Antibody Fv variants against an archaeal DUF2087 domain-containing protein

Target, a DUF2087 domain-containing protein from Archaea: MSRLKGLWTILGDIDDPGEREELALVATAIQVHFPDGAVRERSVVEFMAIRFRWPASRTRRRLDALVSLGVLRCTRDLADNWTKVFQVVDRPHVPAAAAVELGA

Starting Fv, numbered sequentially along each chain: VH: QVQLVQSGAEVKKPGSSVKVSCKASGGTFSSSYFSWVRQAPGQGLEYLGWIDRYRGTAKYNEKFKGRVTITADKSTSTAYMELSSLRSEDTAVYYCARRGGRYGGNGAMAYWGQGTMVTVSS VL: DVVMTQSPLSLPVTLGQPASISCRSSQSLEFLGLLPMPYWFQQRPGQSPRRLIYKTSNRASGVPDRFSGSGSGTDFTLKISRVEAEDVGVYYCMQDRFYNRTFGQGTKLEIK

In silico complex, binder last:
């Protein structure tokens, strides 16, 4: 629950309301439905496709944005063909590069 | 300090178009979001739309869809709002507003222009 | 469209006394039960609007601490702890949850 409050502090500065809510939806889906910390990209893509009928490209785009915003950390699993793995950051904050994209 | 300076007052005939400019100076102009708001004499504030200059996309109040066009010129740090097919009820002060902060954290409409009076009369 | 309803529309206040302005939205301004997106603006006579409060309770730069915002869901409040002569003007709430931002009707604050 505390991660969700930190999430909204970061996402509340996004001017585009639709983008803001889509990002919040993806991050919340990871936190609530994959609570064991790390989740494979295809698991998130499949969940969003089944639950919300999102095309895979939209889900991937939002995952990449969440990594840029510092909400998610992304690593690759070498043992599983370099599959992207995402994890919610414990105390997210806006990195300088992502802040430039969001503001000014 | 960030300043938004708008073009001067205009008197227009019904059926014509008006294009109001909003030039940002001071501070940082890159990747800016501009909003447009109007206020008819003695009335409240009415949102027209906004532009994400970084992505080049604009979104509009559905009431004005088809009559309002919002654009930006990156090289001159200027945003524009054009309203076509003018009617007497379009008489208003037109404001531009810009988000605050270069690195997030300050939300929408932090800085406002001085306003541009547009009078539509026959 | 989300309707923003302010109360009162006219607010005469004695100098030094508190003032409170209510804003109610026709839809929740929260998403997933998280930080709501109302804003408050002040427009002094003859001036452009000025942002006072963003995202429910955050004071904009240069806004005195006698201004505070609160609320959740559909009900939001702007408070002025002690009204000063310079506070005369019209106050507007706005929602920033949806693409088509909408404003309240305005509350005209006057000194009795």
């Amino acid at each position: 629950m505390s991660r969700l409050k930190g999430l909204w502090t970061i996402l509340g500065d996004i001017d585009d309301p639709g983008e803001r809510e889509e990002l919040a939806l993806v991050a919340t889906a990871i936190q609530v439905h994959f609570p064991d910390g790390a989740v494979r990209e295809r698991s998130v893509v499949e969940f969003m496709a089944i639950r919300f009928r999102w095309p895979a490209s939209r889900t991937r785009r939002r995952l990449d944005a969440l990594v840029s915003l510092g909400v998610l950390r992304c690593t690759r699993d070498l043992a599983d063909n370099w599959t992207k793995v995402f994890q919610v950051v414990d105390r997210p904050h806006v990195p300088a590069a992502a802040a430039v994209e969001l503001g000014a | 300090q960030v300043q938004l300076v708008q073009s001067g007052a205009e008197v227009k005939k019904p059926g014509s178009s008006v294009k109001v400019s909003c030039k940002a100076s001071g501070g940082t102009f890159s990747s800016s979001y501009f909003s447009w708001v109007r206020q008819a004499p003695g009335q409240g504030l009415e949102y027209l739309g906004w532009i994400d200059r970084y992505r080049g996309t604009a979104k509009y109040n559905e009431k004005f869809k088809g009559r309002v066009t919002i654009t930006a010129d990156k090289s001159t740090s200027t945003a524009y709002m054009e309203l076509s097919s003018l009617r007497s009820e379009d008489t208003a002060v037109y404001y531009c507003a810009r988000r605050g902060g270069r690195y997030g954290g300050n939300g929408a409409m932090a800085y406002w222009g001085q306003g541009t009076m547009v009078t539509v009369s026959s | 469209d989300v309707v923003m309803t302010q109360s009162p529309l006219s607010l005469p206040v004695t100098l030094g006394q508190p003032a409170s302005i209510s804003c109610r939205s026709s839809q929740s301004l929260e998403f997933l039960g998280l930080l709501p997106m109302p804003y408050w603006f002040q427009q002094r006579p003859g001036q452009s609007p000025r942002r006072l409060i963003y995202k429910t309770s955050n004071r904009a730069s240069g806004v005195p601490d006698r201004f505070s915002g609160s609320g959740s869901g559909t009900d939001f409040t702007l408070k002025i702890s002690r009204v000063e002569a310079e506070d005369v003007g019209v106050y507007y709430c706005m929602q920033d949850r949806f693409y088509n931002r909408t404003f309240g009707q305005g509350t005209k604050l006057e000194i009795k």

All structures were generated by computer, and all binding effects were predicted from them rather than measured.

Candidate 1. The replacement VL p.Lys55Tyr changed a CDR-L2 lysine that lay against target Gly12 and formed a salt bridge with Asp13. The resulting binder was a weaker predicted hit than the starting design, which remained the incumbent. Its pose was too uncertain to assign contacts, but a neutral ring cannot pair charges with aspartate, and that probably explained the loss.

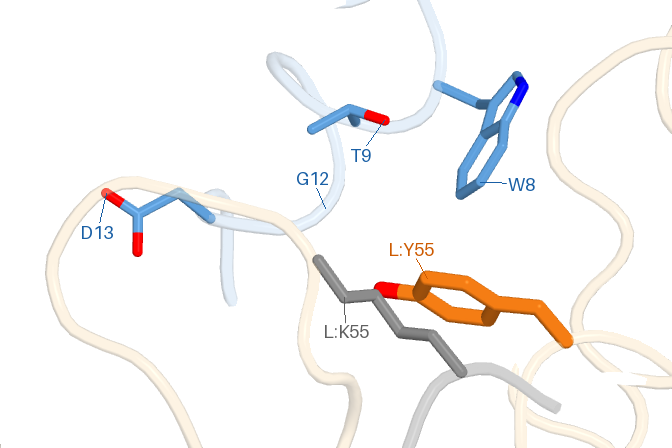
VL p.Lys55Tyr, with the old side chain gray, the new one orange, and target Trp8, Thr9, Gly12 and Asp13 blue. In every panel, a dashed line is a polar contact in that particular model; the text counts only contacts that most of the models share.

Candidate 2. VH p.Phe29Leu came with VL p.Leu34Tyr/p.Arg101Phe. VH Phe29 had no lasting target contact, VL Leu34 touched target Leu4 and Trp8, and VL Arg101 hydrogen-bonded to the target's Asp15 backbone while resting on Pro17. Together they pushed predicted binding downward, and the incumbent stayed. No reliable pose emerged. Losing the arginine's hydrogen bond may have mattered, but no single replacement could be blamed.

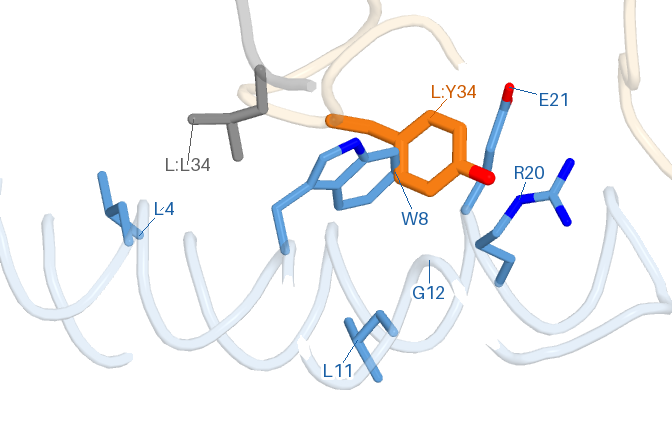
VL p.Leu34Tyr laid onto the earlier pose, near target Leu4, Trp8, Leu11 and Arg20.

Candidate 3. VL p.Arg101Leu altered only the CDR-L3 arginine that met target Asp15 and Pro17. With this replacement, engagement was expected to be impaired, so it was dropped. The complex could not be modelled with confidence. Leucine's side chain donates no hydrogen bond and carries no charge, which suggested that this acidic target loop favored arginine's polar end.

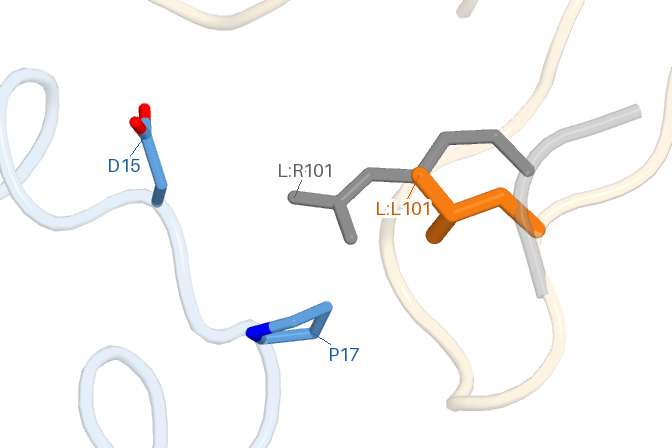
VL p.Arg101Leu with target Asp15 and Pro17.

Candidate 4. VH p.Tyr33Ser removed a CDR-H1 ring that leaned on target Asp15. The computed verdict was favorable, and this candidate became the incumbent. The serine hydrogen-bonded to the same aspartate. A carboxylate was probably better served by a short, well-placed hydroxyl than by a bulky aromatic neighbor.

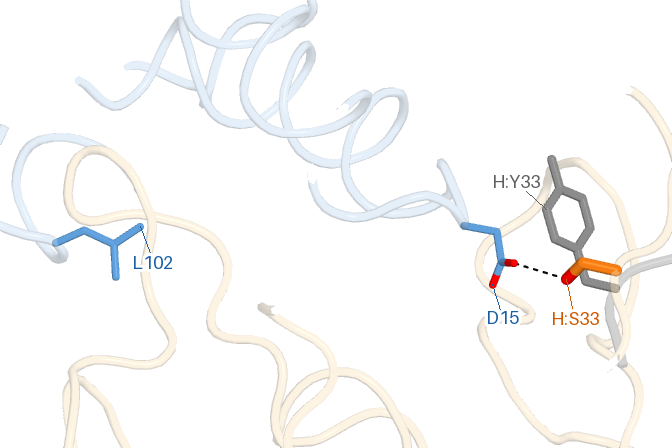
VH p.Tyr33Ser with target Asp15 and Leu102.

Candidate 5. VL p.Phe31Lys/p.Lys55His/p.Phe98Ile spanned all three light-chain CDRs. VL Phe31 had covered target Glu21 and Ala24, VL Lys55 had met target Gly12 and Asp13, and VL Phe98 had only grazed target Pro17. With these applied, predicted binding was greatly reduced, and the incumbent held. The new contacts were unresolved. Mostly neutral histidine would weaken the salt bridge, consistent with candidate 1, although lost aromatic packing could also have contributed.

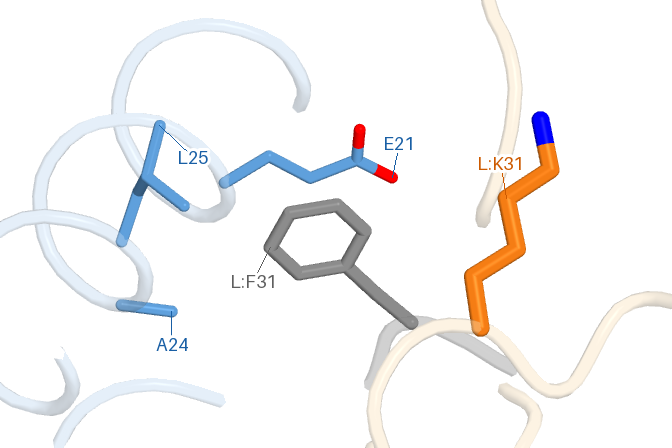
VL p.Phe31Lys laid onto the earlier pose, with target Glu21, Ala24 and Leu25.

Candidate 6. VH p.Gly105Tyr accompanied VL p.Arg97Lys/p.Arg101Ser. The VH Gly105 backbone had hydrogen-bonded to target Asp13, and VL Arg97 had paired with target Glu21. VL Arg101 had contacted target Asp15 and Pro17, close to the like charge of Arg20. Modelled engagement waned sharply, and the set was discarded without yielding a dependable pose. Any relief of charge repulsion was apparently outweighed by lost polar contacts or added bulk, but the effects could not be separated.

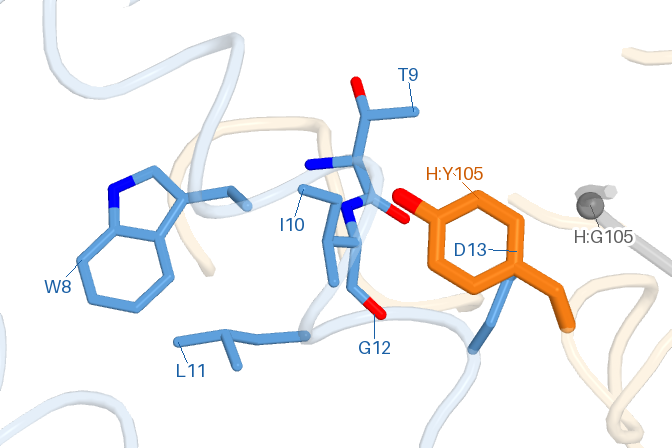
VH p.Gly105Tyr laid onto the earlier pose, beside target Trp8 through Asp13.

Candidate 7. VH p.Asn106Gly removed a CDR-H3 side chain at a position that just brushed target Asp13. This binder was a stronger predicted hit and became the incumbent. The glycine made no persistent contact, while VL Met37 picked up packing on target Gly12 and VL Leu35 left target Trp8. These contacts did not clearly explain the gain; glycine may have let the loop adopt an easier conformation.

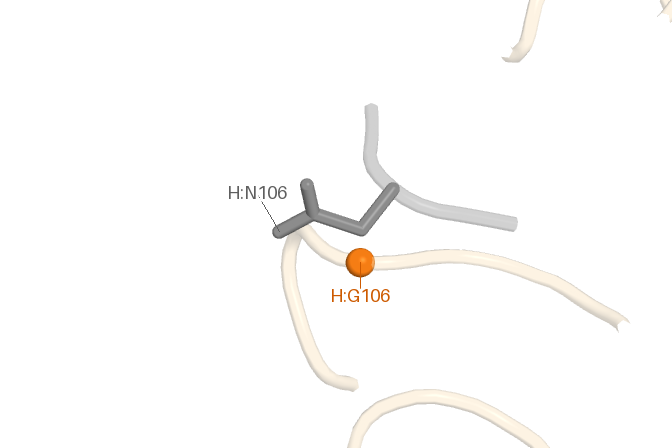
VH p.Asn106Gly, with no target residue near enough to draw.

Candidate 8. VH p.Ala108Leu was combined with VL p.Leu35Pro/p.Pro38Leu. Of the old residues, only VL Leu35 in CDR-L1 consistently touched the target, at Leu11 and Arg20. The combination pushed predicted binding far upward, and all three replacements were carried forward. In a shifted pose, VH Leu108 packed against target Asp15 and VL Pro35 against target Gly12, while VL Leu38 made no regular contact. Salt bridges formed from VH Lys59 to target Asp16 and from VH Arg99 to target Asp13, which also gained a hydrogen bond from the VH Gly107 backbone. VH Trp50 lost its hydrogen bond to target Asp15, and VL Leu32 and Leu34 left target Glu101 and Pro95, respectively. Reshaped loops plausibly seated the binder better on the acidic stretch, though no replacement could be credited alone.

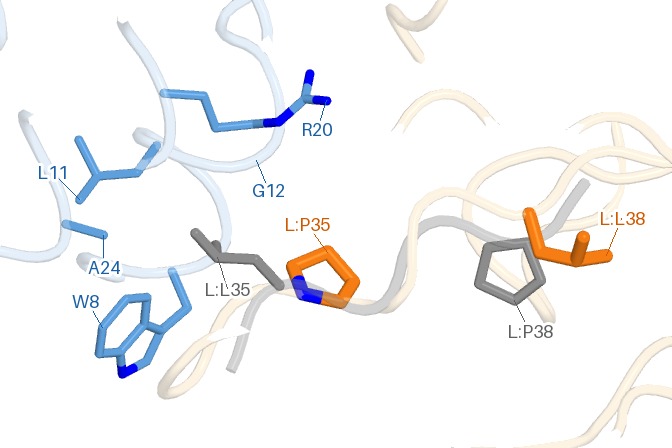
VL p.Leu35Pro/p.Pro38Leu with target Trp8, Leu11, Gly12, Arg20 and Ala24.

Candidate 9. VH p.Arg102Tyr exchanged a CDR-H3 arginine in marginal contact with target Lys5 and Asp13. Engagement was expected to be roughly preserved, and the incumbent stayed. The pose moved, with the tyrosine against target Val94 and its backbone hydrogen-bonded to that of target Gly103. VH Tyr54 reached target Glu101, while VL Tyr99 left target Gly18. The added contacts near the target's C-terminus seemed to offer little net benefit.

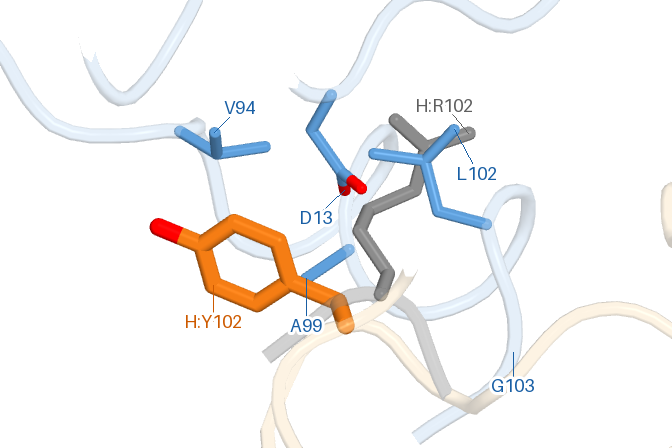
VH p.Arg102Tyr, the old binder laid onto the new pose, with target Asp13, Val94 and Gly103.

Candidate 10. VL p.Pro35Met/p.Lys55Tyr/p.Asp96Tyr replaced the proline on target Gly12, the lysine bonded to target Gly12 and Asp13, and the CDR-L3 aspartate paired with target Arg20. The computed verdict was strongly unfavorable, leaving the incumbent in place. In an altered pose, the VL Met35 backbone hydrogen-bonded to target Trp8. VL Tyr55 still bonded to target Gly12 and VL Tyr96 kept the backbone bond to target Arg20, but their salt bridges were gone. VL Leu32 traded target Trp8 and Ala24 for Glu101, and VL Leu34 left target Leu11. Lost charge pairing and poorer helix packing probably both contributed.

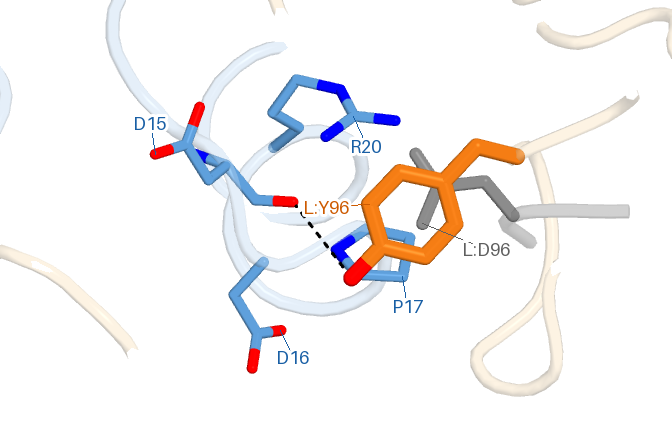
VL p.Asp96Tyr with target Asp15, Asp16, Pro17 and Arg20.

Candidate 11. VH p.Tyr103Pro removed a CDR-H3 ring that scarcely reached target Lys5. With it applied, predicted binding was about maintained, and the incumbent was kept. Proline had no stable contact, although VH Ser31 gained contacts with target Val100 and Gly103. The ring therefore appeared dispensable.

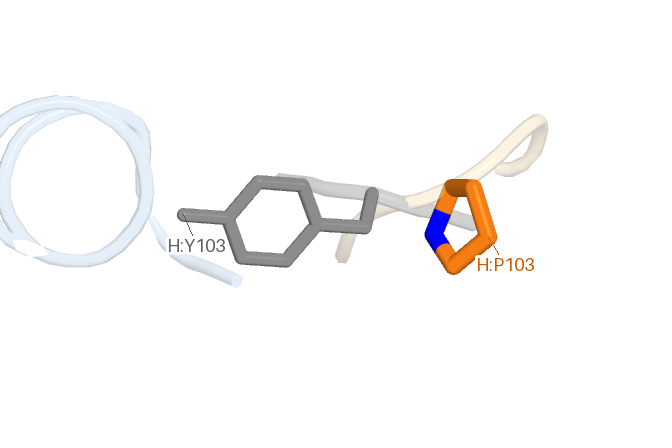
VH p.Tyr103Pro, the old binder laid onto the new pose, with no target residue near enough to draw.

Candidate 12. VL p.Tyr99Phe took the hydroxyl from a CDR-L3 residue that hydrogen-bonded to target Asp16 and lay along Asp16, Pro17 and Gly18. Modelled engagement persisted essentially unchanged, and tyrosine was retained. Phenylalanine touched only target Pro17, while VH Tyr103 settled against target Thr9, Ile10 and Asp13. Either the hydrogen bond was worth little or the new packing compensated.

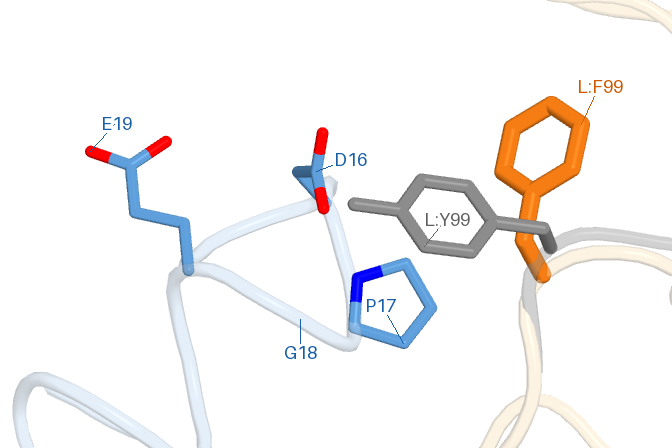
VL p.Tyr99Phe with target Asp16, Pro17, Gly18 and Glu19.

Candidate 13. VH p.Tyr103Phe changed the tyrosine that skimmed target Lys5. This binder was a comparable predicted hit to the incumbent and did not displace it. Like proline, phenylalanine found no steady partner, again suggesting that this side chain contributed little.

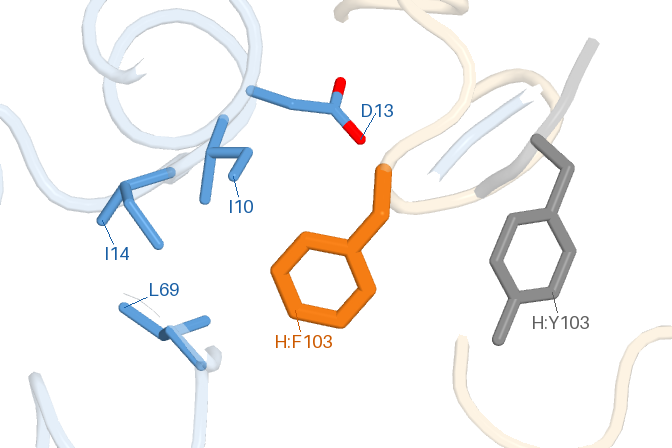
VH p.Tyr103Phe, the old binder laid onto the new pose, with target Ile10, Asp13, Ile14 and Leu69.

Candidate 14. VL p.Leu32Thr shortened a CDR-L1 side chain that nestled against target Trp8, Ala24, Leu25 and Thr28. Basically, it moved predicted binding neither way, and the incumbent remained. Threonine kept only the target's Trp8 and Ala24, so reaching farther along the helix was probably optional.

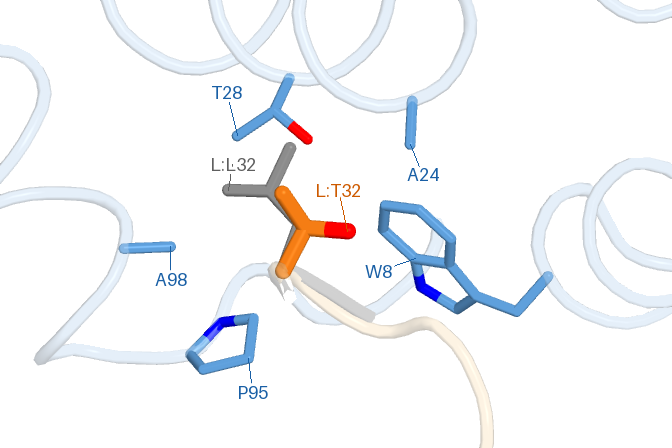
VL p.Leu32Thr, the old binder laid onto the new pose, with target Trp8, Ala24 and Thr28.

Candidate 15. VH p.Arg55Tyr/p.Gly101Tyr/p.Gly105Ser changed a CDR-H2 arginine paired with target Glu19 and two CDR-H3 glycines that had no regular contact in the incumbent. Engagement was expected to be largely preserved, and the set was not adopted. The salt bridge vanished, and of the new residues only VH Tyr101 steadily touched the target, at Gly103 and Ala104. The bridge may have been minor, or its loss offset by that packing.

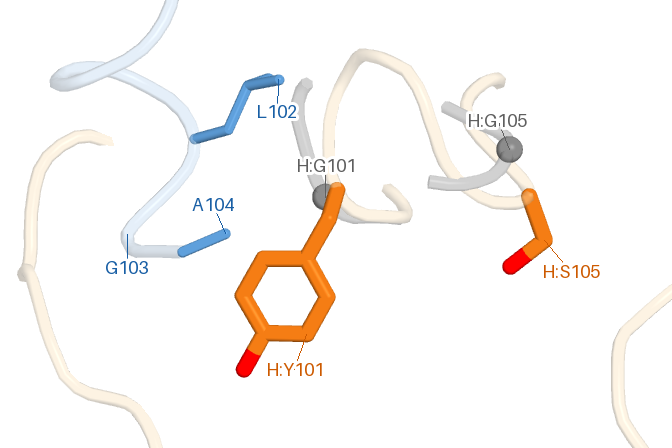
VH p.Gly101Tyr/p.Gly105Ser, the old binder laid onto the new pose, with target Leu102, Gly103 and Ala104.

The best design overall was candidate 8, carrying VH p.Tyr33Ser/p.Asn106Gly/p.Ala108Leu and VL p.Leu35Pro/p.Pro38Leu. Its interface was modelled with confidence, and its predicted binding was far better than that of the starting design.

Final Fv: VH: QVQLVQSGAEVKKPGSSVKVSCKASGGTFSSSSFSWVRQAPGQGLEYLGWIDRYRGTAKYNEKFKGRVTITADKSTSTAYMELSSLRSEDTAVYYCARRGGRYGGGGLMAYWGQGTMVTVSS VL: DVVMTQSPLSLPVTLGQPASISCRSSQSLEFLGLPPMLYWFQQRPGQSPRRLIYKTSNRASGVPDRFSGSGSGTDFTLKISRVEAEDVGVYYCMQDRFYNRTFGQGTKLEIK

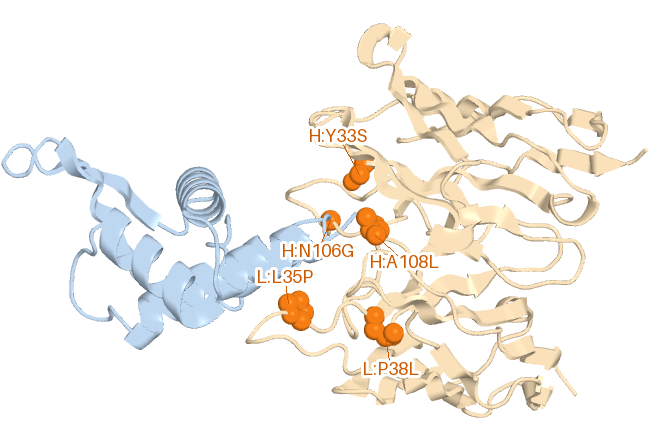
The whole final complex, target pale blue and binder pale orange, with side chains that differ from the start as orange spheres.

The predictions favored positive charges and hydrogen-bond donors around the target's Asp13, Asp15 and Asp16. VL Lys55 and VL Arg101 had the clearest support, since replacing either alone lowered predicted binding, and VH Arg99 and VH Lys59 added modelled salt bridges. A small hydroxyl at VH 33 suited target Asp15, which also rested against VH Trp50 and Leu108. Nearby, VL Asp96 and Arg97 matched the charges of target Arg20 and Glu21.

On the target's helical surface around Trp8, Leu11, Gly12 and Ala24, the predictions favored mostly nonpolar packing from VL Phe31, Leu32, Leu34, Pro35 and Met37, although threonine sufficed at VL 32. They preferred glycine to asparagine at VH 106 and tolerated changes at VH 102, VH 103 and VL 99. They argued against trading the central charged side chains for neutral ones, and gave no clear reward for extra contacts near the target's C-terminus.